Q: The target is transcription factor bHLH162-like isoform X1 from Vicia villosa.

Target sequence: MIKFMCCMQVISMPDRVEEATNYIKKLKINLEKMKEKKKFLLEIQRQKKLMLLKSPKIEIQQIGLTLEVVLITGLNSQFLMNETIRILNEEGVDIVNASYKVNEDTVFHSIHCQVQEEFGNESARIAERLNKLMHDY

Starting nanobody, numbered sequentially along the chain: QVQLVESGGGLVQPGGSLRLSCAASGSISSLDVIGWYRQAPGEQRESVASMFYNGLLVYADSVKGRFTISRDNAKNTVALQMNSLKPEDTAVYYCHAERTRGGRPYDYWGQGTQVTVSS

Structure prediction before any mutation:
């Protein structure tokens, strides 16, 4: 008589726990990615507050296979953008997309790149070369 | 020494199109970047579209999807195709180029061509 109820409850407790565990792992990964992006965006906002100094700034961050570079400059020179592109090409990253955003007398150059290896040295070498470029500017 | 001469400006209605052309006196292939700036009345000059030495095309967010930069190597010209024009696009458009020699950037500017988008 109760066989009917056993057949209706096919899904085991271990299978439901495993599904919930996997979902939680995915949420934790996404949360960490969002935290990294938030830190990057807050640094961009801090650089925006310093725009009255009118000195060029650069921010670089890798998330997975994506490398994001933001170059903050004045209005009329493409020299730093050109040198940034040259460095990226020499390091072998693939520039996927780039754009300008002008805010008053400041230009935000956004460059989205794809690297070959998530844990390779490209991001570190690029950051070192770009910091030297900014120092020598 | 690079000389740049713009042409193709004019008056157009909103939603219309214009094609600007920039003729260069030296080979465009020798430039680090060539492209277009614009300056509206009372505003500072801003980059609109650029073609870098490696072929990368970069657009201002405000014109992306509407404007297209291209070059004609046989004529040694760079063009800006401007579609879906808005009153906000009204400005003097300047051709601009940079070349680095001896580690120093040198800028070259055209005289500008007026684009007016008005009903």
């Amino acid at each position: 008589m109760i066989k009917f109820m056993c057949c209706m409850q096919v899904i085991s407790m271990p299978d439901r726990v495993e599904e919930a565990t996997n979902y939680i792992k995915k949420l934790k990964i996404n949360l960490e990615k969002m935290k990294e992006k938030k830190k990057f965006l807050l640094e961009i906002q801090r650089q925006k507050k310093l725009m009255l100094l009118k000195s060029p700034k650069i921010e670089i961050q890798q998330i997975g296979l994506t490398l994001e570079v933001v170059l903050i400059t004045g209005l009329n020179s493409q020299f730093l953008m050109n040198e940034t592109i040259r460095i990226l090409n020499e390091e072998g990253v693939d520039i996927v997309n780039a754009s300008y955003k002008v805010n008053e007398d400041t230009v935000f150059h956004s460059i989205h790149c794809q690297v070959q290896e998530e844990f390779g040295n490209e991001s570190a070498r690029i950051a070192e070369r770009l910091n030297k470029l900014m120092h020598d500017y | 020494q690079v000389q740049l001469v713009e042409s193709g400006g004019g008056l157009v209605q909103p939603g219309g199109s214009l094609r600007l052309s920039c003729a260069a006196s030296g080979s465009i292939s020798s430039l680090d970047v060539i492209g277009w700036y614009r300056q509206a009345p009372g505003e500072q000059r801003e980059s609109v579209a650029s073609m870098f030495y490696n072929g990368l095309l970069v657009y201002a967010d405000s014109v992306k999807g509407r404007f297209t930069i291209s070059r004609d190597n046989a004529k040694n010209t760079v063009a800006l195709q401007m579609n879906s024009l808005k009153p906000e696009d009204t400005a003097v458009y300047y051709c601009h180029a940079e070349r680095t020699r001896g580690g120093r950037p040198y800028d070259y500017w055209g005289q500008g061509t007026q684009v007016t988008v008005s009903s």

A: Every structure and binding outcome here comes from prediction, and none from measurement.

Q: Is N54T in the binder a gain-of-affinity mutation?

A: No, it sharply reduces predicted affinity. Asn54, in CDR2, only grazes the target's Ile85 and Asn89, yet the threonine variant cannot be placed reliably on the target. Such faint contacts do not explain so large a loss. The starting design remains the parent sequence.

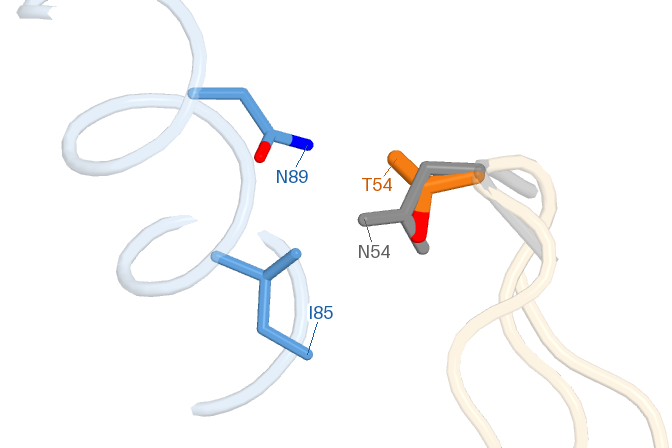
N54T is overlaid on the earlier pose near target Ile85 and Asn89, with the old side chain gray, the new one orange and target residues blue. Each close-up shows one of several predicted models, with close polar atoms joined by dashes; the text follows the consensus of the predictions, so the two can differ.

Q: Is the S50N variant a poorer binder than the parent sequence?

A: Yes, it is predicted to be a far poorer binder, and it is dropped. Ser50 in CDR2 hydrogen-bonds to the target's Gln78 and Tyr100 and rests against the latter. With asparagine, no convincing complex emerges, perhaps because the longer side chain cannot make those bonds in the same space.

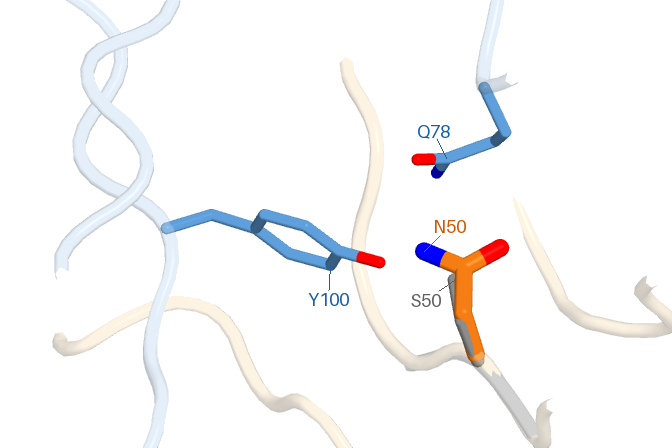
S50N is overlaid on the earlier pose beside target Gln78 and Tyr100.

Q: After V58A and E98Y together, how well does the nanobody bind?

A: Probably better than before, by the predictions, and both mutations enter the parent sequence. In CDR2, Ala58 keeps valine's contacts with target Ala98 and Tyr100 but gives up Ser99. In CDR3, Glu98 hydrogen-bonds to the backbone of target Gln78 and Phe79, whereas Tyr98 lies against Gln78, Phe79 and Asn82. The binder's Val33 also loses its contact with Gln78. An aromatic ring may cover this helix better than a carboxylate, but neither mutation can be credited alone.

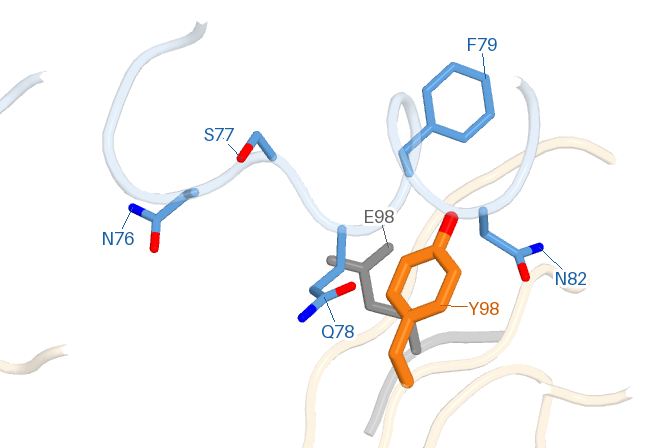
E98Y is shown with target residues including Gln78, Phe79 and Asn82.

Q: How would you characterise the effect of V33S on binding?

A: Favourable: predicted binding improves, and the mutation is kept. In the parent sequence, Val33 of CDR1 leans on the target's Asn82, while serine hydrogen-bonds to it. A hydroxyl plausibly suits that polar amide better than a methyl group does. Elsewhere, binder Leu56 gains contact with target Ala98, and binder Tyr53 loses contact with target Arg86.

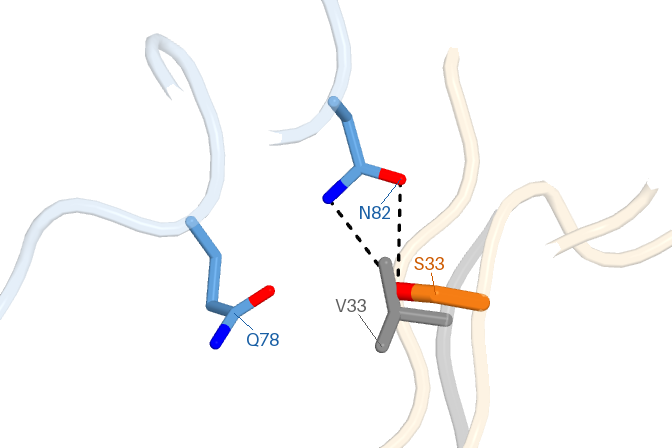
V33S is shown with target Gln78 and Asn82.

Q: In which direction does N54Y push binding?

A: Downward in the predictions, so asparagine stays. Binder Asn54 now both touches and hydrogen-bonds to target Asn89, and tyrosine keeps only the touch. Binder Tyr53 also loses its hydrogen bond to Asn89, and Leu56 parts from target Ala98. The bulky ring may be displacing its CDR2 neighbours.

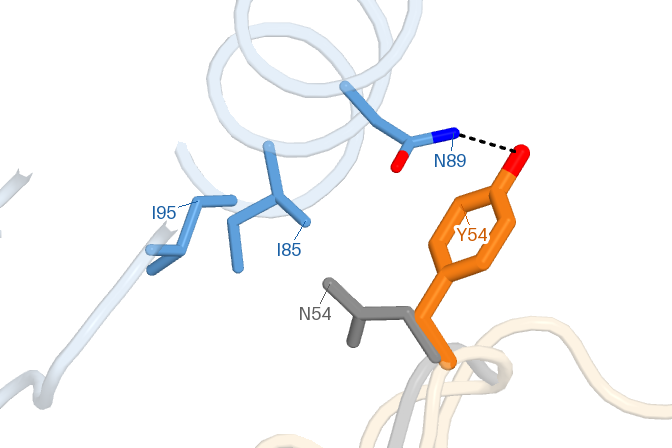
N54Y is shown with target Ile85, Asn89 and Ile95.

Q: Is the combination of F52S and Y98F harmful or helpful?

A: Very harmful to predicted binding, and neither mutation is kept. Phe52 in CDR2 sits against target Met81, Asn82 and Ile85, while binder Tyr98 covers Gln78, Phe79 and Asn82. The variant has no dependable bound arrangement. It loses a hydrophobic ring at one position and a hydroxyl at the other, and their effects cannot be separated here.

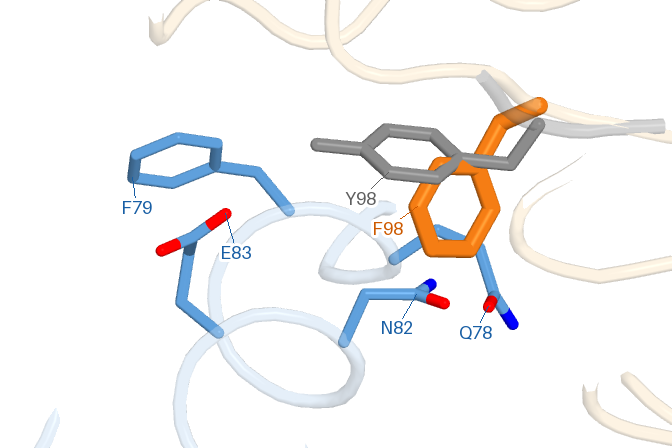
Y98F is overlaid on the earlier pose with target Gln78, Phe79, Asn82 and Glu83.

Q: Does Y98K bring a gain in affinity?

A: No, computed affinity falls steeply, and Tyr98 stays. With lysine, it is unclear where the nanobody would sit. A flexible, charged chain is probably a poor replacement for a flat ring spread over target Gln78, Phe79 and Asn82.

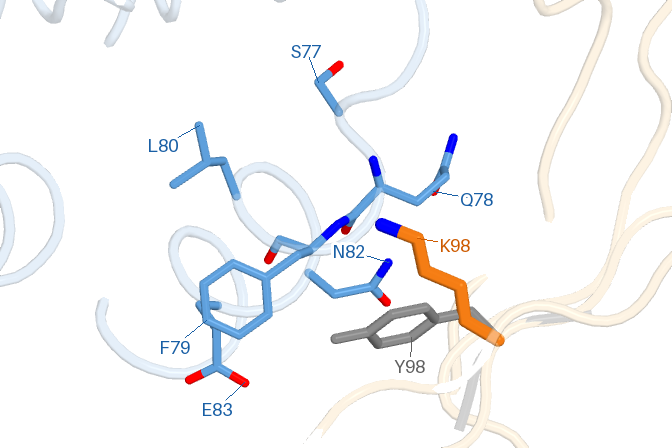
Y98K is overlaid on the earlier pose near target Gln78, Phe79, Asn82 and Glu83.

Q: Is the A58Q variant a poorer binder than the parent sequence?

A: Yes, a much poorer one as modelled, so Ala58 stays. Glutamine retains alanine's contacts with target Ala98 and Tyr100, reaches Ser99, and adds hydrogen bonds to the Ser99 backbone and to His109. However, binder Ser50 loses its hydrogen bond to target Tyr100. The longer side chain may disturb the fit along this strand more than its new bonds can repay.

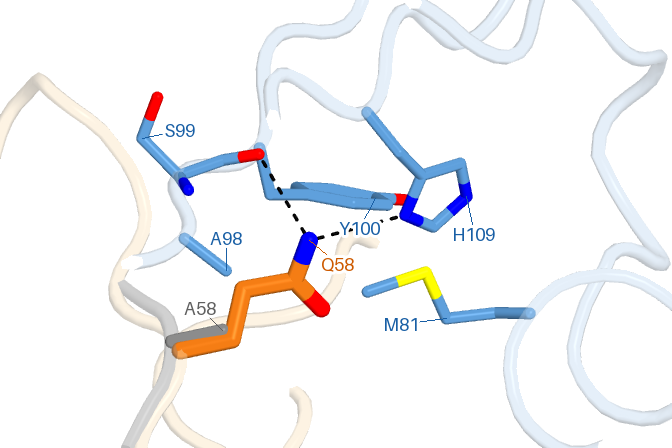
A58Q is shown with target Ala98, Ser99, Tyr100 and His109.

Q: After P105Y, how well does the nanobody bind?

A: It is expected to bind about as well as before, and the parent sequence is unchanged. Proline and tyrosine at this CDR3 position both rest on target Phe79, so the larger ring finds no new partner.

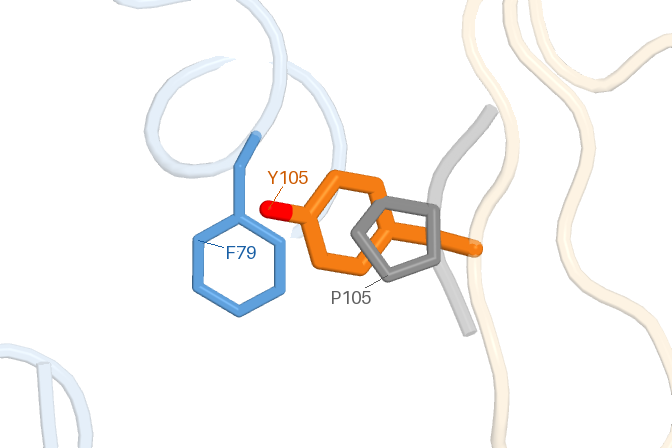
P105Y is shown with target Phe79.

Q: What is the effect of L56P together with A58V?

A: Unfavourable: predicted binding suffers, and both are discarded. Leu56 in CDR2 spans target Ile85, Ile95, Asn97 and Ala98, while proline reaches only Ile95 and Asn97. Val58 regains contact with target Ser99. The binder's Tyr37 and Tyr53 lose hydrogen bonds to target Gln78 and Asn89 respectively, although its Asn54 gains a backbone hydrogen bond to Asn89. Losing leucine's hydrophobic bridge from helix to strand may matter, but valine could share the blame.

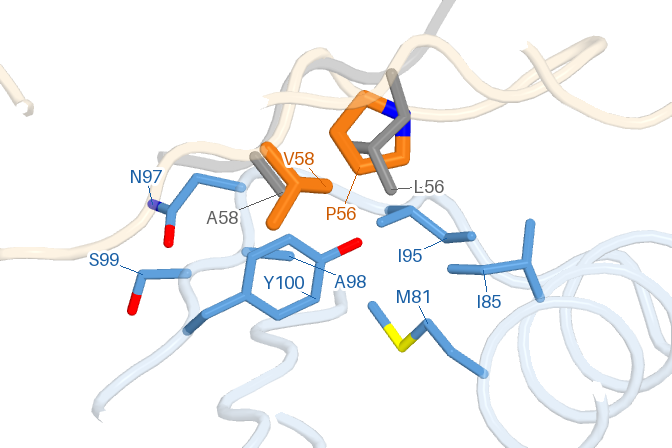
L56P and A58V are shown with target Ile85, Ile95 and Asn97 through Tyr100.

Q: Which way do P105G and D107R together push binding?

A: Far downward, according to the predictions, so neither CDR3 mutation is retained. Gly105 loses proline's hold on target Phe79 and finds no stable replacement. Asp107 only brushes target Gln78, whereas Arg107 settles against Asn76. Binder Tyr37 and Leu56 lose packing against target Gln78 and Ala98 respectively, and binder Asp32 comes close to the target's similarly negative Glu83. A looser loop and charge repulsion could both contribute.

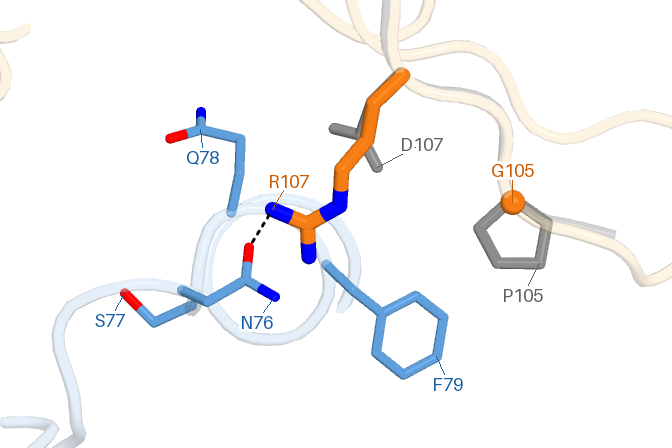
P105G and D107R are shown with target Asn76, Ser77, Gln78 and Phe79.

Q: Is F52M harmful or helpful?

A: Harmful, apparently, with a large predicted loss, and Phe52 stays. Methionine is hydrophobic too, yet the variant yields no trustworthy complex. The target patch of Met81, Asn82 and Ile85 seems to need the ring's broad, rigid shape, which also fits the earlier variant containing F52S.

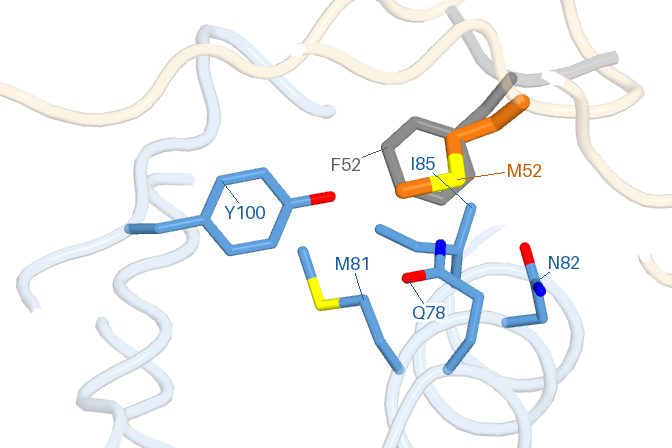
F52M is shown with target residues including Met81, Asn82 and Ile85.

Q: Is H96Q a gain-of-affinity mutation?

A: No, predicted affinity is essentially unchanged, and His96 stays. Both side chains at this CDR3 position lie against target Gln78, suggesting that either medium-sized polar residue can supply the contact.

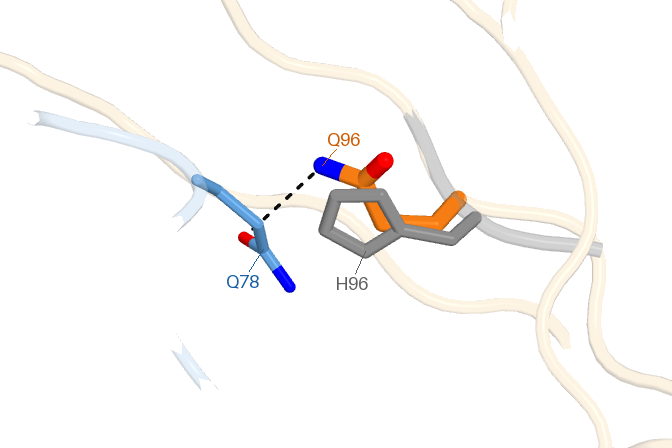
H96Q is shown with target Gln78.

Q: Does N54T, made in the current parent sequence, give a poorer binder?

A: No, it gives a far better predicted binder and is carried forward. Thr54 keeps asparagine's contact with target Asn89 without the hydrogen bond. In CDR3, Thr100 gains a hydrogen bond to target Glu83, while binder Tyr37 loses one to Gln78.

The same mutation fares very badly in the starting design, which lacks V33S, V58A and E98Y, so its effect depends on the rest of the binder. Compact threonine may let the altered interface settle in a way that tyrosine does not, though the local contacts do not explain the reversal.

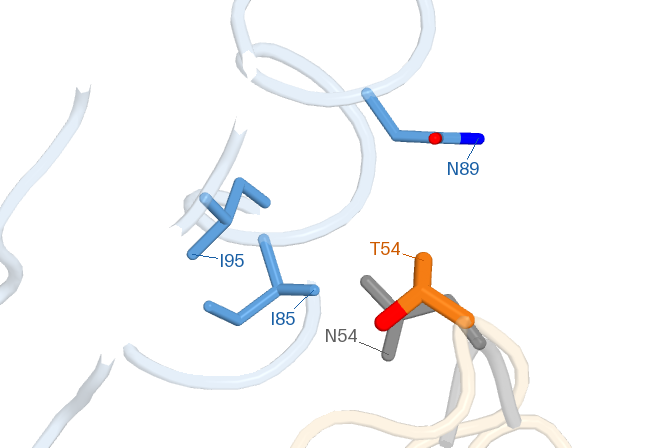
N54T is shown with target Ile85, Asn89 and Ile95.

Q: After Y98W, how well does the nanobody bind?

A: Probably much less well, as modelled, so tyrosine stays. Binder Tyr98 now hydrogen-bonds to target Glu83 besides covering Gln78, Phe79 and Asn82. Tryptophan keeps only Phe79 and Asn82. Binder Thr100 also loses its bond to Glu83, and Tyr37 its contact with Gln78. Being aromatic is apparently not enough, and tyrosine's size and hydroxyl may both count.

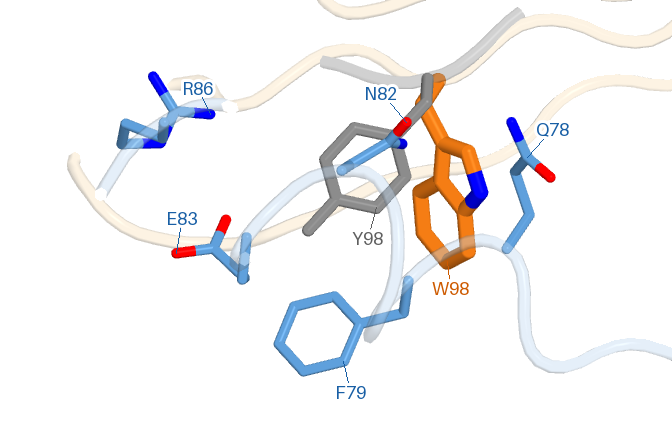
Y98W is shown with target Gln78, Phe79, Asn82, Glu83 and Arg86.

Q: Which design comes out best overall?

A: The one carrying V33S, N54T, V58A and E98Y. It is predicted to bind far better than the start, with a confidently modelled interface.

Final sequence: QVQLVESGGGLVQPGGSLRLSCAASGSISSLDSIGWYRQAPGEQRESVASMFYTGLLAYADSVKGRFTISRDNAKNTVALQMNSLKPEDTAVYYCHAYRTRGGRPYDYWGQGTQVTVSS

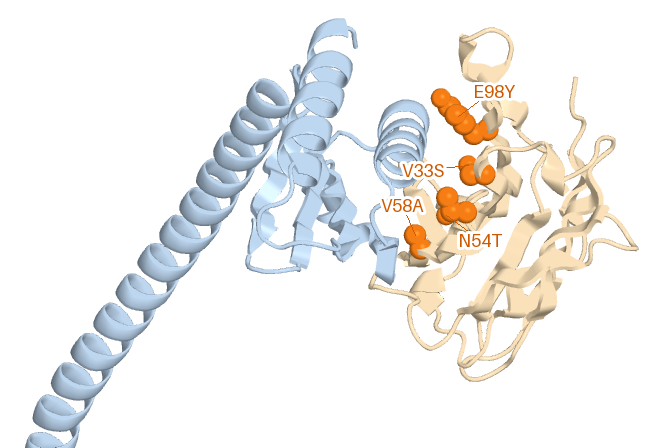
The final complex is shown with the target pale blue, the binder pale orange and the side chains that differ from the start as orange spheres.

Q: What does this target want from a binder?

A: On the target's helix, the predictions favor two particular binder rings: Phe52 against Met81, Asn82 and Ile85, and Tyr98 across Gln78, Phe79 and Asn82, with a hydrogen bond to Glu83. Polar partners surround them. Binder Ser33 bonds to target Asn82, Tyr53 to Asn89, and Thr100 to Glu83 and Arg86, while binder Asp32 forms a salt bridge with Arg86.

Along the target's strand, they favor small side chains at binder Ser50 and Ala58, both against target Tyr100, whose backbone pairs with those of binder Tyr59 and Asp61. Hydrophobic Leu56 of the binder links this strand to the helix. Threonine is preferred at binder position 54, but only in the design carrying the other three mutations, and positions 96 and 105 tolerate the replacements tried.

The predictions argue against replacing either central ring, enlarging positions 50 or 58, putting a bulky ring at 54, or making the paired changes L56P with A58V and P105G with D107R. Extra hydrogen bonds alone do not ensure better predicted binding.